# A minibinder against the helical face of YbgF

The site on the Tol-pal system protein YbgF, from a Gemmatimonadota bacterium, posed a problem of mixed chemistry. Leucine, methionine and small residues lay among polar and charged side chains, so a binder had to cover greasy surface without stranding groups that prefer water.

Target sequence: MDTSRGGAGVPVGPSGNPAGPGPEQMYDLAYQQYRASRYGTARLGFREFLRLFPTNERAPDALYFIGESLAGENADSAAAVYQQVVKTYPTSPRAPAALYKLGFLAEQRGNKAGARTYYARVIADYPRAPEANLARDKLQRLGR

Starting minibinder, 64 residues: MTPEERQKVADRKELKVLIKEANDLGLHKFAKSVKDLMNGTDDAGKLAQLVALSKMVIAHKKAQ

A model of the two together, with the target as the first chain:
Amino acid sequence: MDTSRGGAGVPVGPSGNPAGPGPEQMYDLAYQQYRASRYGTARLGFREFLRLFPTNERAPDALYFIGESLAGENADSAAAVYQQVVKTYPTSPRAPAALYKLGFLAEQRGNKAGARTYYARVIADYPRAPEANLARDKLQRLGR
Amino acid sequence: MTPEERQKVADRKELKVLIKEANDLGLHKFAKSVKDLMNGTDDAGKLAQLVALSKMVIAHKKAQ
């Protein structure tokens, strides 16, 4: 059997789509591009994933990695995407991660006041997330 | 020509076909993005991955 896992009925690939690739294969392709630092192709792949599978459990991850793939190229665009993660997926573990990244981006740009605001929001809105501990440490180092 | 250079030529040729096919299916925004990325790179890995992504998106559209 070429790529199928056997069975006489409708073959089920890794994505579960009987006629073509599904969300898992498309997500993995984009993630492989991100890991290879091919950020343009990674962003295209994640954006197509989000367009085709908007309710998939990986949707918050896909949007988050679009932000990550922009962070070294265009901080304003990365910040906008991280804000979208927090707004669109507030209950996802990626929400406190994105909010923390907003604080980190502000800090890298010399905006201490903005960084403190973002880190305080991580603590206030996501007190049990691992990022809340990191945000507390950051606030101490920024000298409140 | 090196094998990598031959593969890049082949991938660009295939991408032009896939771009046309995507446009024929109404995926105009996607096709433009692929074209822009293809024209903006000479990296063999990026070209190969654009081929793979384009085939997956087209296959998904055809399955609808």

All structures and shifts in binding described here were computed, not measured. Each mutant was made from the best design so far, the baseline, and compared with it.

## The contact face of helices 2 and 3

After S33I, the binder was predicted to show a large loss in affinity. S33, on helix 2, had rested against target L44, and the mutant could not be placed reliably. The branched isoleucine may have been too bulky for that close approach.

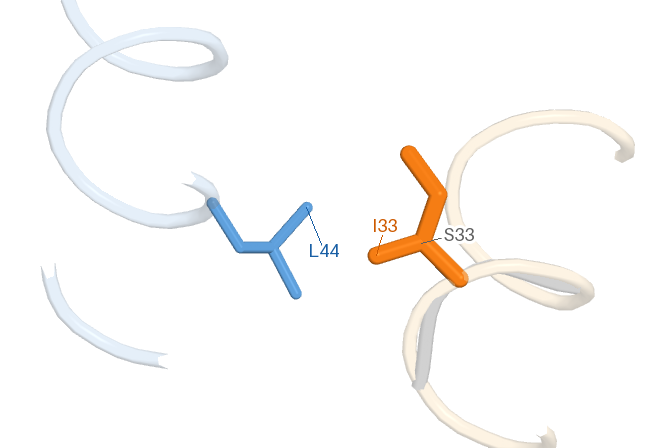
S33I overlaid on the earlier pose near target L44, with the old side chain gray, the new one orange and target residues blue. Throughout, dashed lines are the polar contacts of just the one model drawn; the text follows the consensus of the predictions, so the two can differ.

The M56E mutant probably bound worse, according to the prediction. M56, on helix 3, had lain across target P21, Q25, M26 and L29. No dependable arrangement emerged for glutamate, but a charge would presumably be costly on this mostly nonpolar patch.

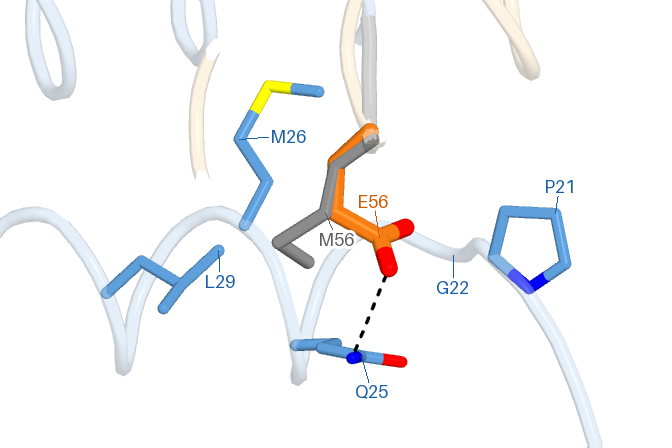
M56E with target P21, G22, Q25, M26 and L29.

With V57N, the modelled complex seemed much more loosely bound. V57, on helix 3, had leaned on target E48, whose side chain has a nonpolar stem. The new geometry was uncertain, though asparagine's polarity and poor fit to helices could both have hurt.

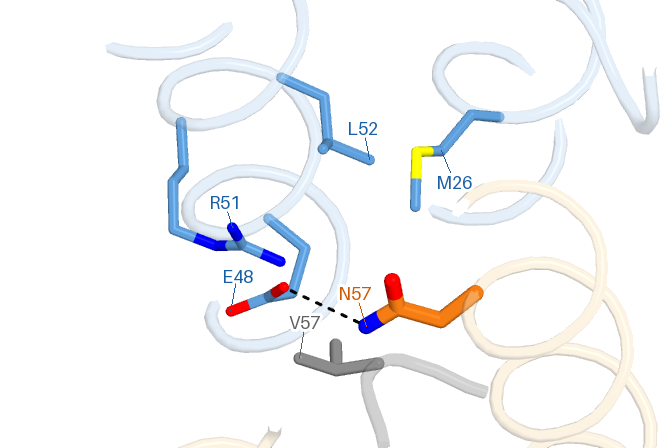
V57N with target M26, E48, R51 and L52.

After L37F/L53R, predicted affinity fell far below the baseline. Binder L37 had covered target G40, T41 and L44, while binder L53 had met target L29, L44 and G45. The mutant had no convincing placement. Either a crowded ring or a buried charge might have been responsible.

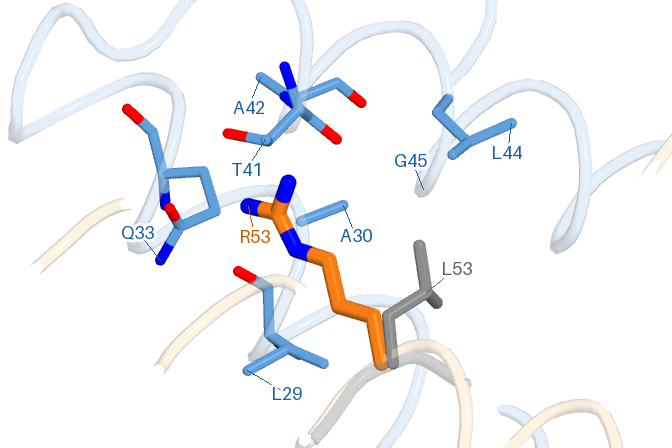
L53R overlaid on the earlier pose, among target residues including L29, L44 and G45.

The V34L/D43N mutant was expected to bind worse. V34, on helix 2, had only grazed target L44, whereas D43, in a binder loop, had formed a salt bridge with target R38. Losing the charge was a plausible cost, but the new structure was unreliable and the two changes could not be separated.

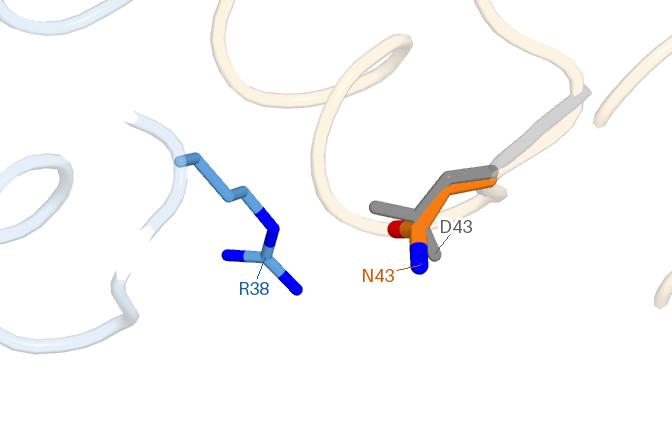
D43N overlaid on the earlier pose beside target R38.

## Around target L29 and L44

With A52E, the modelled complex seemed about as tightly bound, and the change was not kept. Alanine and glutamate both touched target L29 from helix 3, suggesting that this position left room for a charge to reach water.

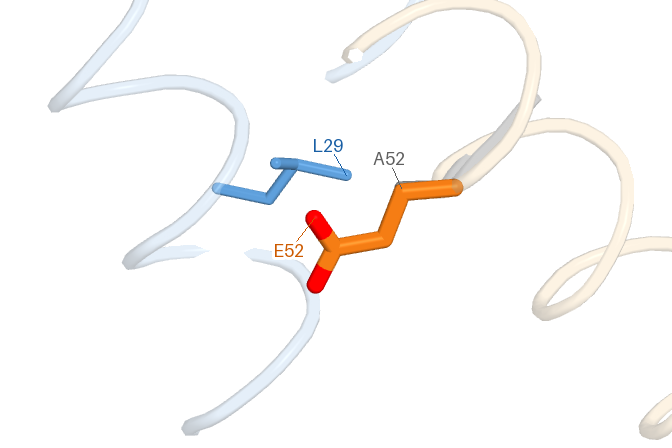
A52E beside target L29.

After F30L, the binder showed a predicted loss in affinity. The F30 ring, on helix 2, had spanned target L44 and E48. The mutant's position was unresolved, but leucine probably could not cover the same breadth.

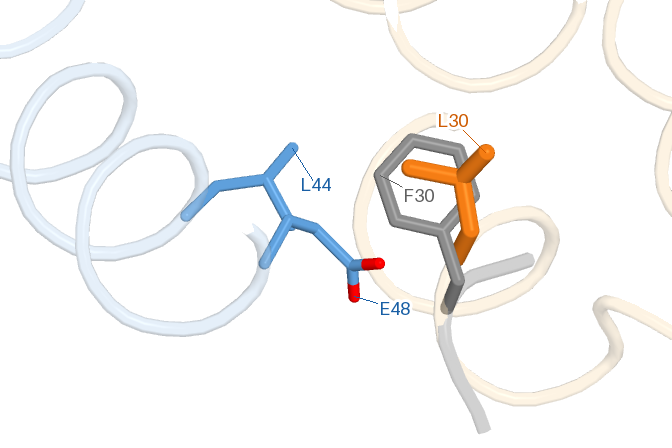
F30L with target L44 and E48.

The L37T mutant was computed to bind worse. It gave no trustworthy geometry to compare with leucine's contacts on target G40, T41 and L44. Threonine, shorter and more polar, likely filled the space over the glycine poorly. The starting design remained the baseline.

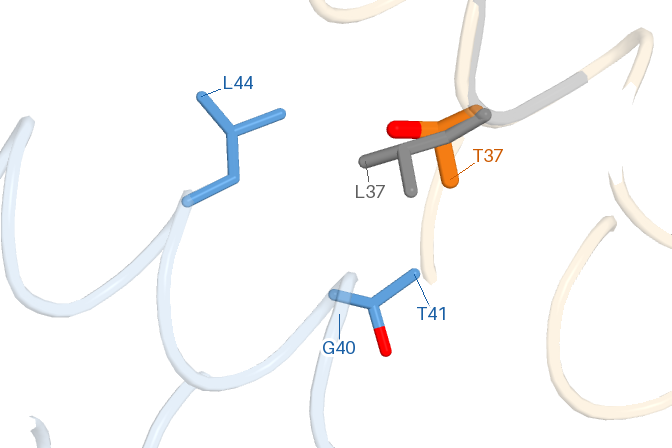
L37T overlaid on the earlier pose with target G40, T41 and L44.

## From target R38 along to E48

With V9A/K46D, the modelled complex seemed far more tightly bound, and both changes entered the baseline. Position 9, on helix 1, made no consistent target contact with either side chain. On helix 3, K46 had lain against target R38; aspartate kept that contact and added a hydrogen bond to target T41. Replacing a positive charge beside arginine with a negative one was the likeliest explanation, although neither change was tested alone.

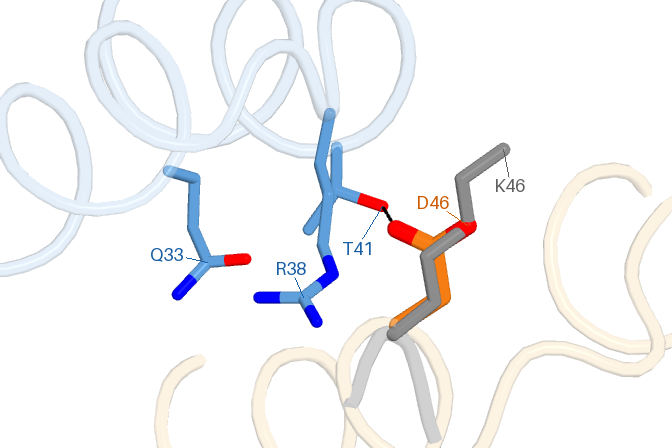
K46D with target Q33, R38 and T41.

After L53A, predicted affinity dropped relative to the new baseline. Leucine had sat on target L44 and G45, but alanine only brushed target L29 and Q33, and the binder shifted. Binder D46 traded its hydrogen bond to target T41 for a salt bridge with R38, and new hydrogen bonds formed elsewhere. Apparently these could not replace the central leucine.

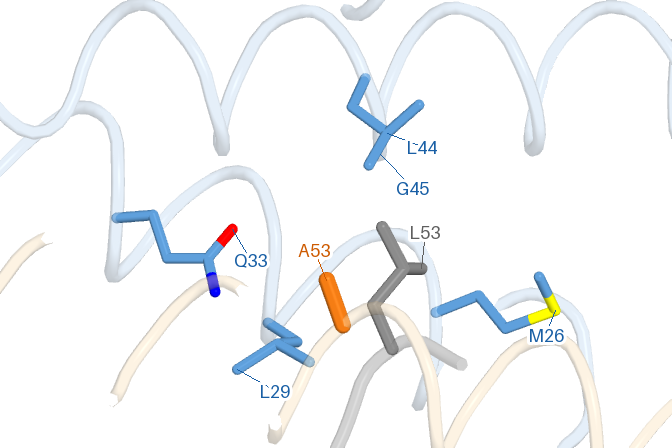
L53A with target M26, L29, Q33, L44 and G45.

The F30S/L50M mutant was predicted to bind far worse. Serine made hydrogen bonds to target E48 and R51 but gave up the ring's contact with L44. On helix 3, L50 had pressed on target T41, whereas methionine merely skimmed T41 and L44. Poorer packing at either position could have outweighed the polar gains.

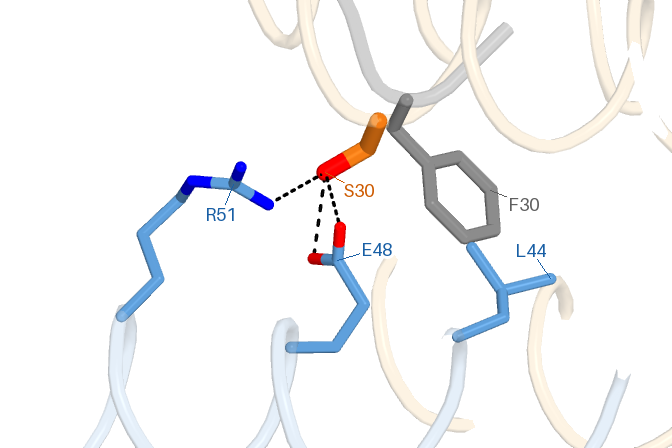
F30S with target L44, E48 and R51.

With F30L/L50A, the computed complex seemed much looser. Binder L30 reached target E48 but not L44, and A50 had no lasting contact. Binder S33 and L37 also came off target L44. F30L alone had already hurt the starting design, so the shortened position 50 was probably not the only cause.

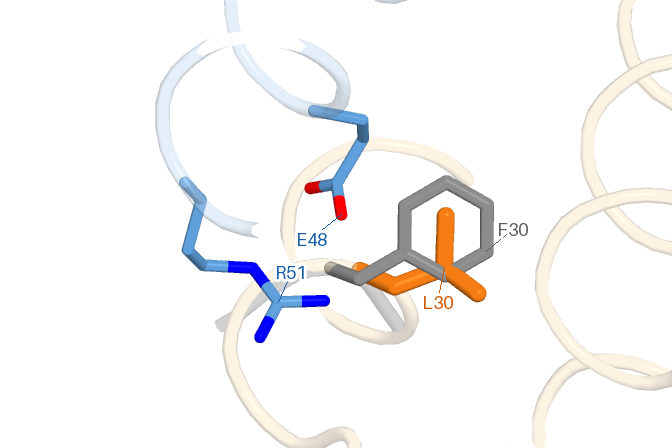
F30L near target E48 and R51, with the old binder overlaid on the new pose.

After V57L, the binder was expected to lose affinity. Leucine still met target E48, while the distant binder D46 exchanged its hydrogen bond to target T41 for a salt bridge with R38. The contacts did not clearly explain the loss, though together with V57N it suggested a preference for a compact nonpolar residue.

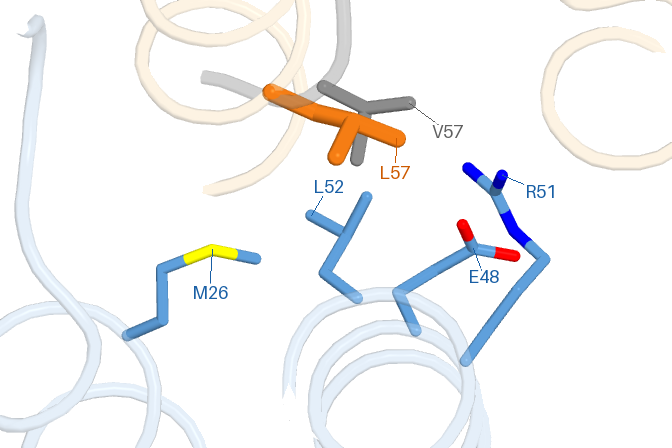
V57L with target M26, E48, R51 and L52.

## The surfaces near target Q33 and E48

The Q49F mutant probably bound better, by the prediction, and became the baseline. Glutamine, on helix 3, had touched target L29 and Q33 and hydrogen-bonded to the latter. Phenylalanine gave up that bond but contacted target L29, A30, Q33, T41 and G45. The small alanine and glycine apparently left a hollow that a ring could fill. Binder D46 also gained a hydrogen bond to target Q33, and binder L53 reached target M26 and E48.

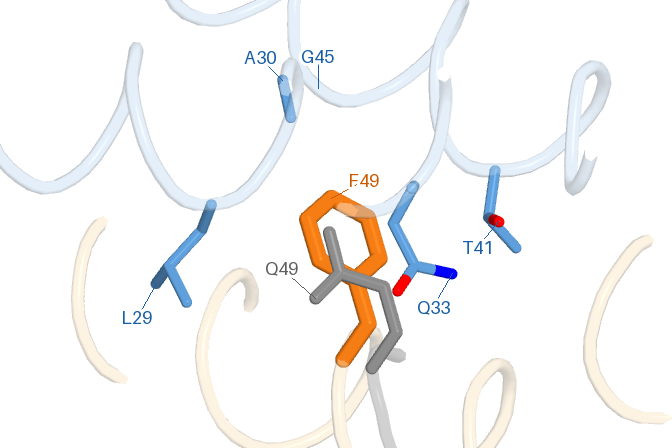
Q49F with target L29, A30, Q33, T41 and G45.

With D43E/D46E, the modelled complex seemed about as tightly bound, so the aspartates stayed. Binder E43 retained the salt bridge to target R38. Binder E46 still lay against target R38 and T41 but lacked the hydrogen bonds to Q33 and T41, while the backbone of binder G45 picked up target Q33. Charge may therefore have mattered more here than any particular hydrogen bond.

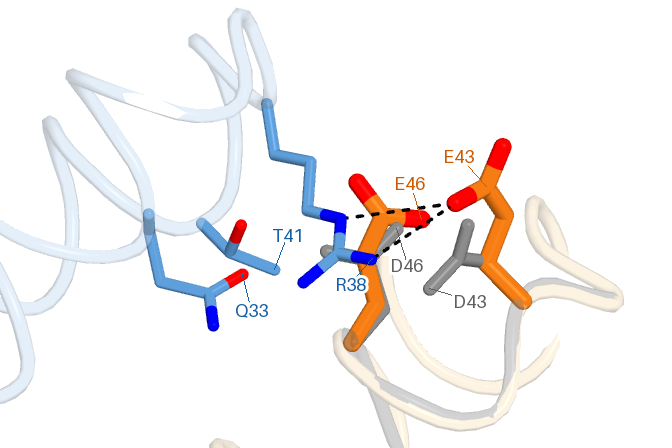
D43E/D46E near target Q33, R38 and T41, with the old binder overlaid on the new pose.

After F49I/A52S, the binder showed a large predicted loss in affinity. Isoleucine kept target L29, Q33 and T41 but missed A30 and G45, and binder D46 lost its hydrogen bond to target Q33. Binder position 52 scarcely met target L29 before or after. The missing ring was the likelier cause, though a contribution from serine could not be excluded.

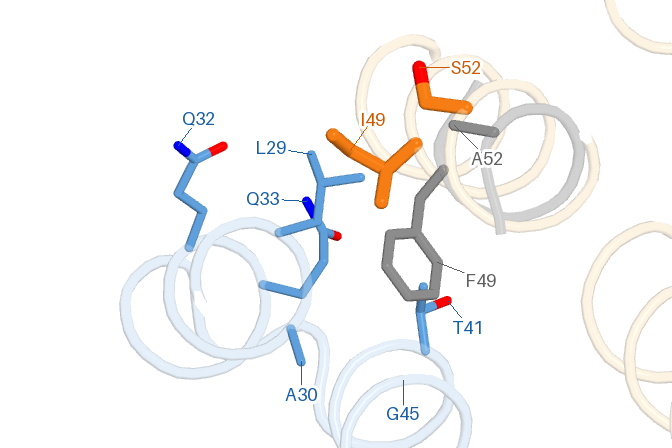
F49I/A52S with target L29, A30, Q32, Q33, T41 and G45.

The F30Y mutant was predicted to bind about equally and was not carried forward. Tyrosine covered target L44 and E48 as phenylalanine had, consistent with the ring doing the work and the hydroxyl adding little.

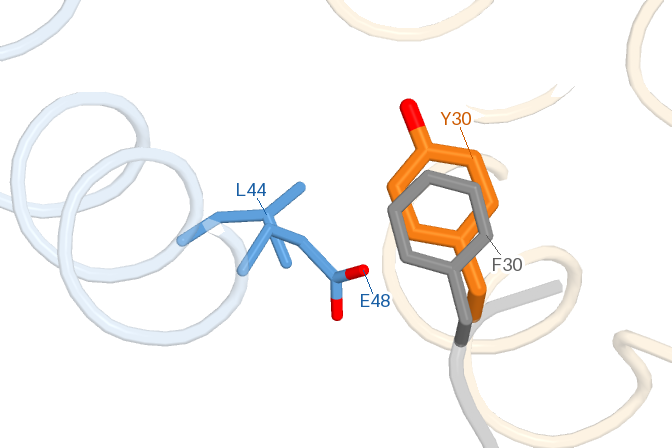
F30Y with target L44 and E48.

## The whole interface

The best design carried V9A/K46D/Q49F. It was predicted to bind far better than the start, with a confidently modelled interface.

Final sequence: MTPEERQKAADRKELKVLIKEANDLGLHKFAKSVKDLMNGTDDAGDLAFLVALSKMVIAHKKAQ

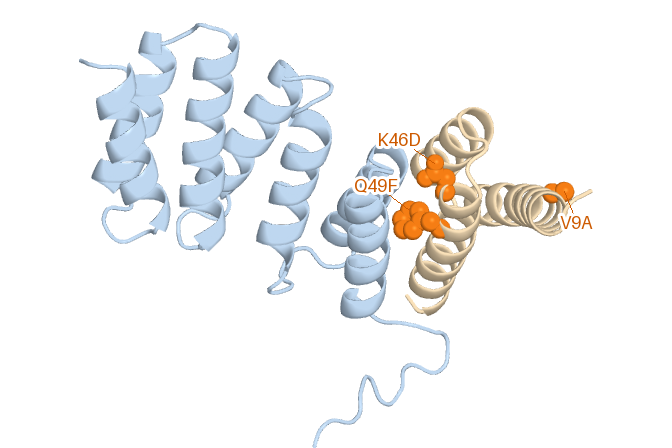
The final complex, with the target pale blue, the binder pale orange and the side chains that differ from the start as orange spheres.

The predictions favored a closely fitted nonpolar face with an acidic edge. On the binder, that meant phenylalanine at 49 reaching target A30 and G45, phenylalanine or tyrosine at 30 across target L44 and E48, and leucines at 37, 50 and 53 over the target stretch from G40 to G45. Binder M56 suited the patch around target P21, M26 and L29, while small S33 and compact V57 fared better than their replacements. Near target R38, aspartates or glutamates served about equally at binder 43 and 46.

The predictions argued against a positive charge facing target R38, charged or polar replacements within the nonpolar face, and extra bulk at binder 33 or 57. They also disfavored trimming the rings and central leucines, even when new hydrogen bonds appeared in exchange.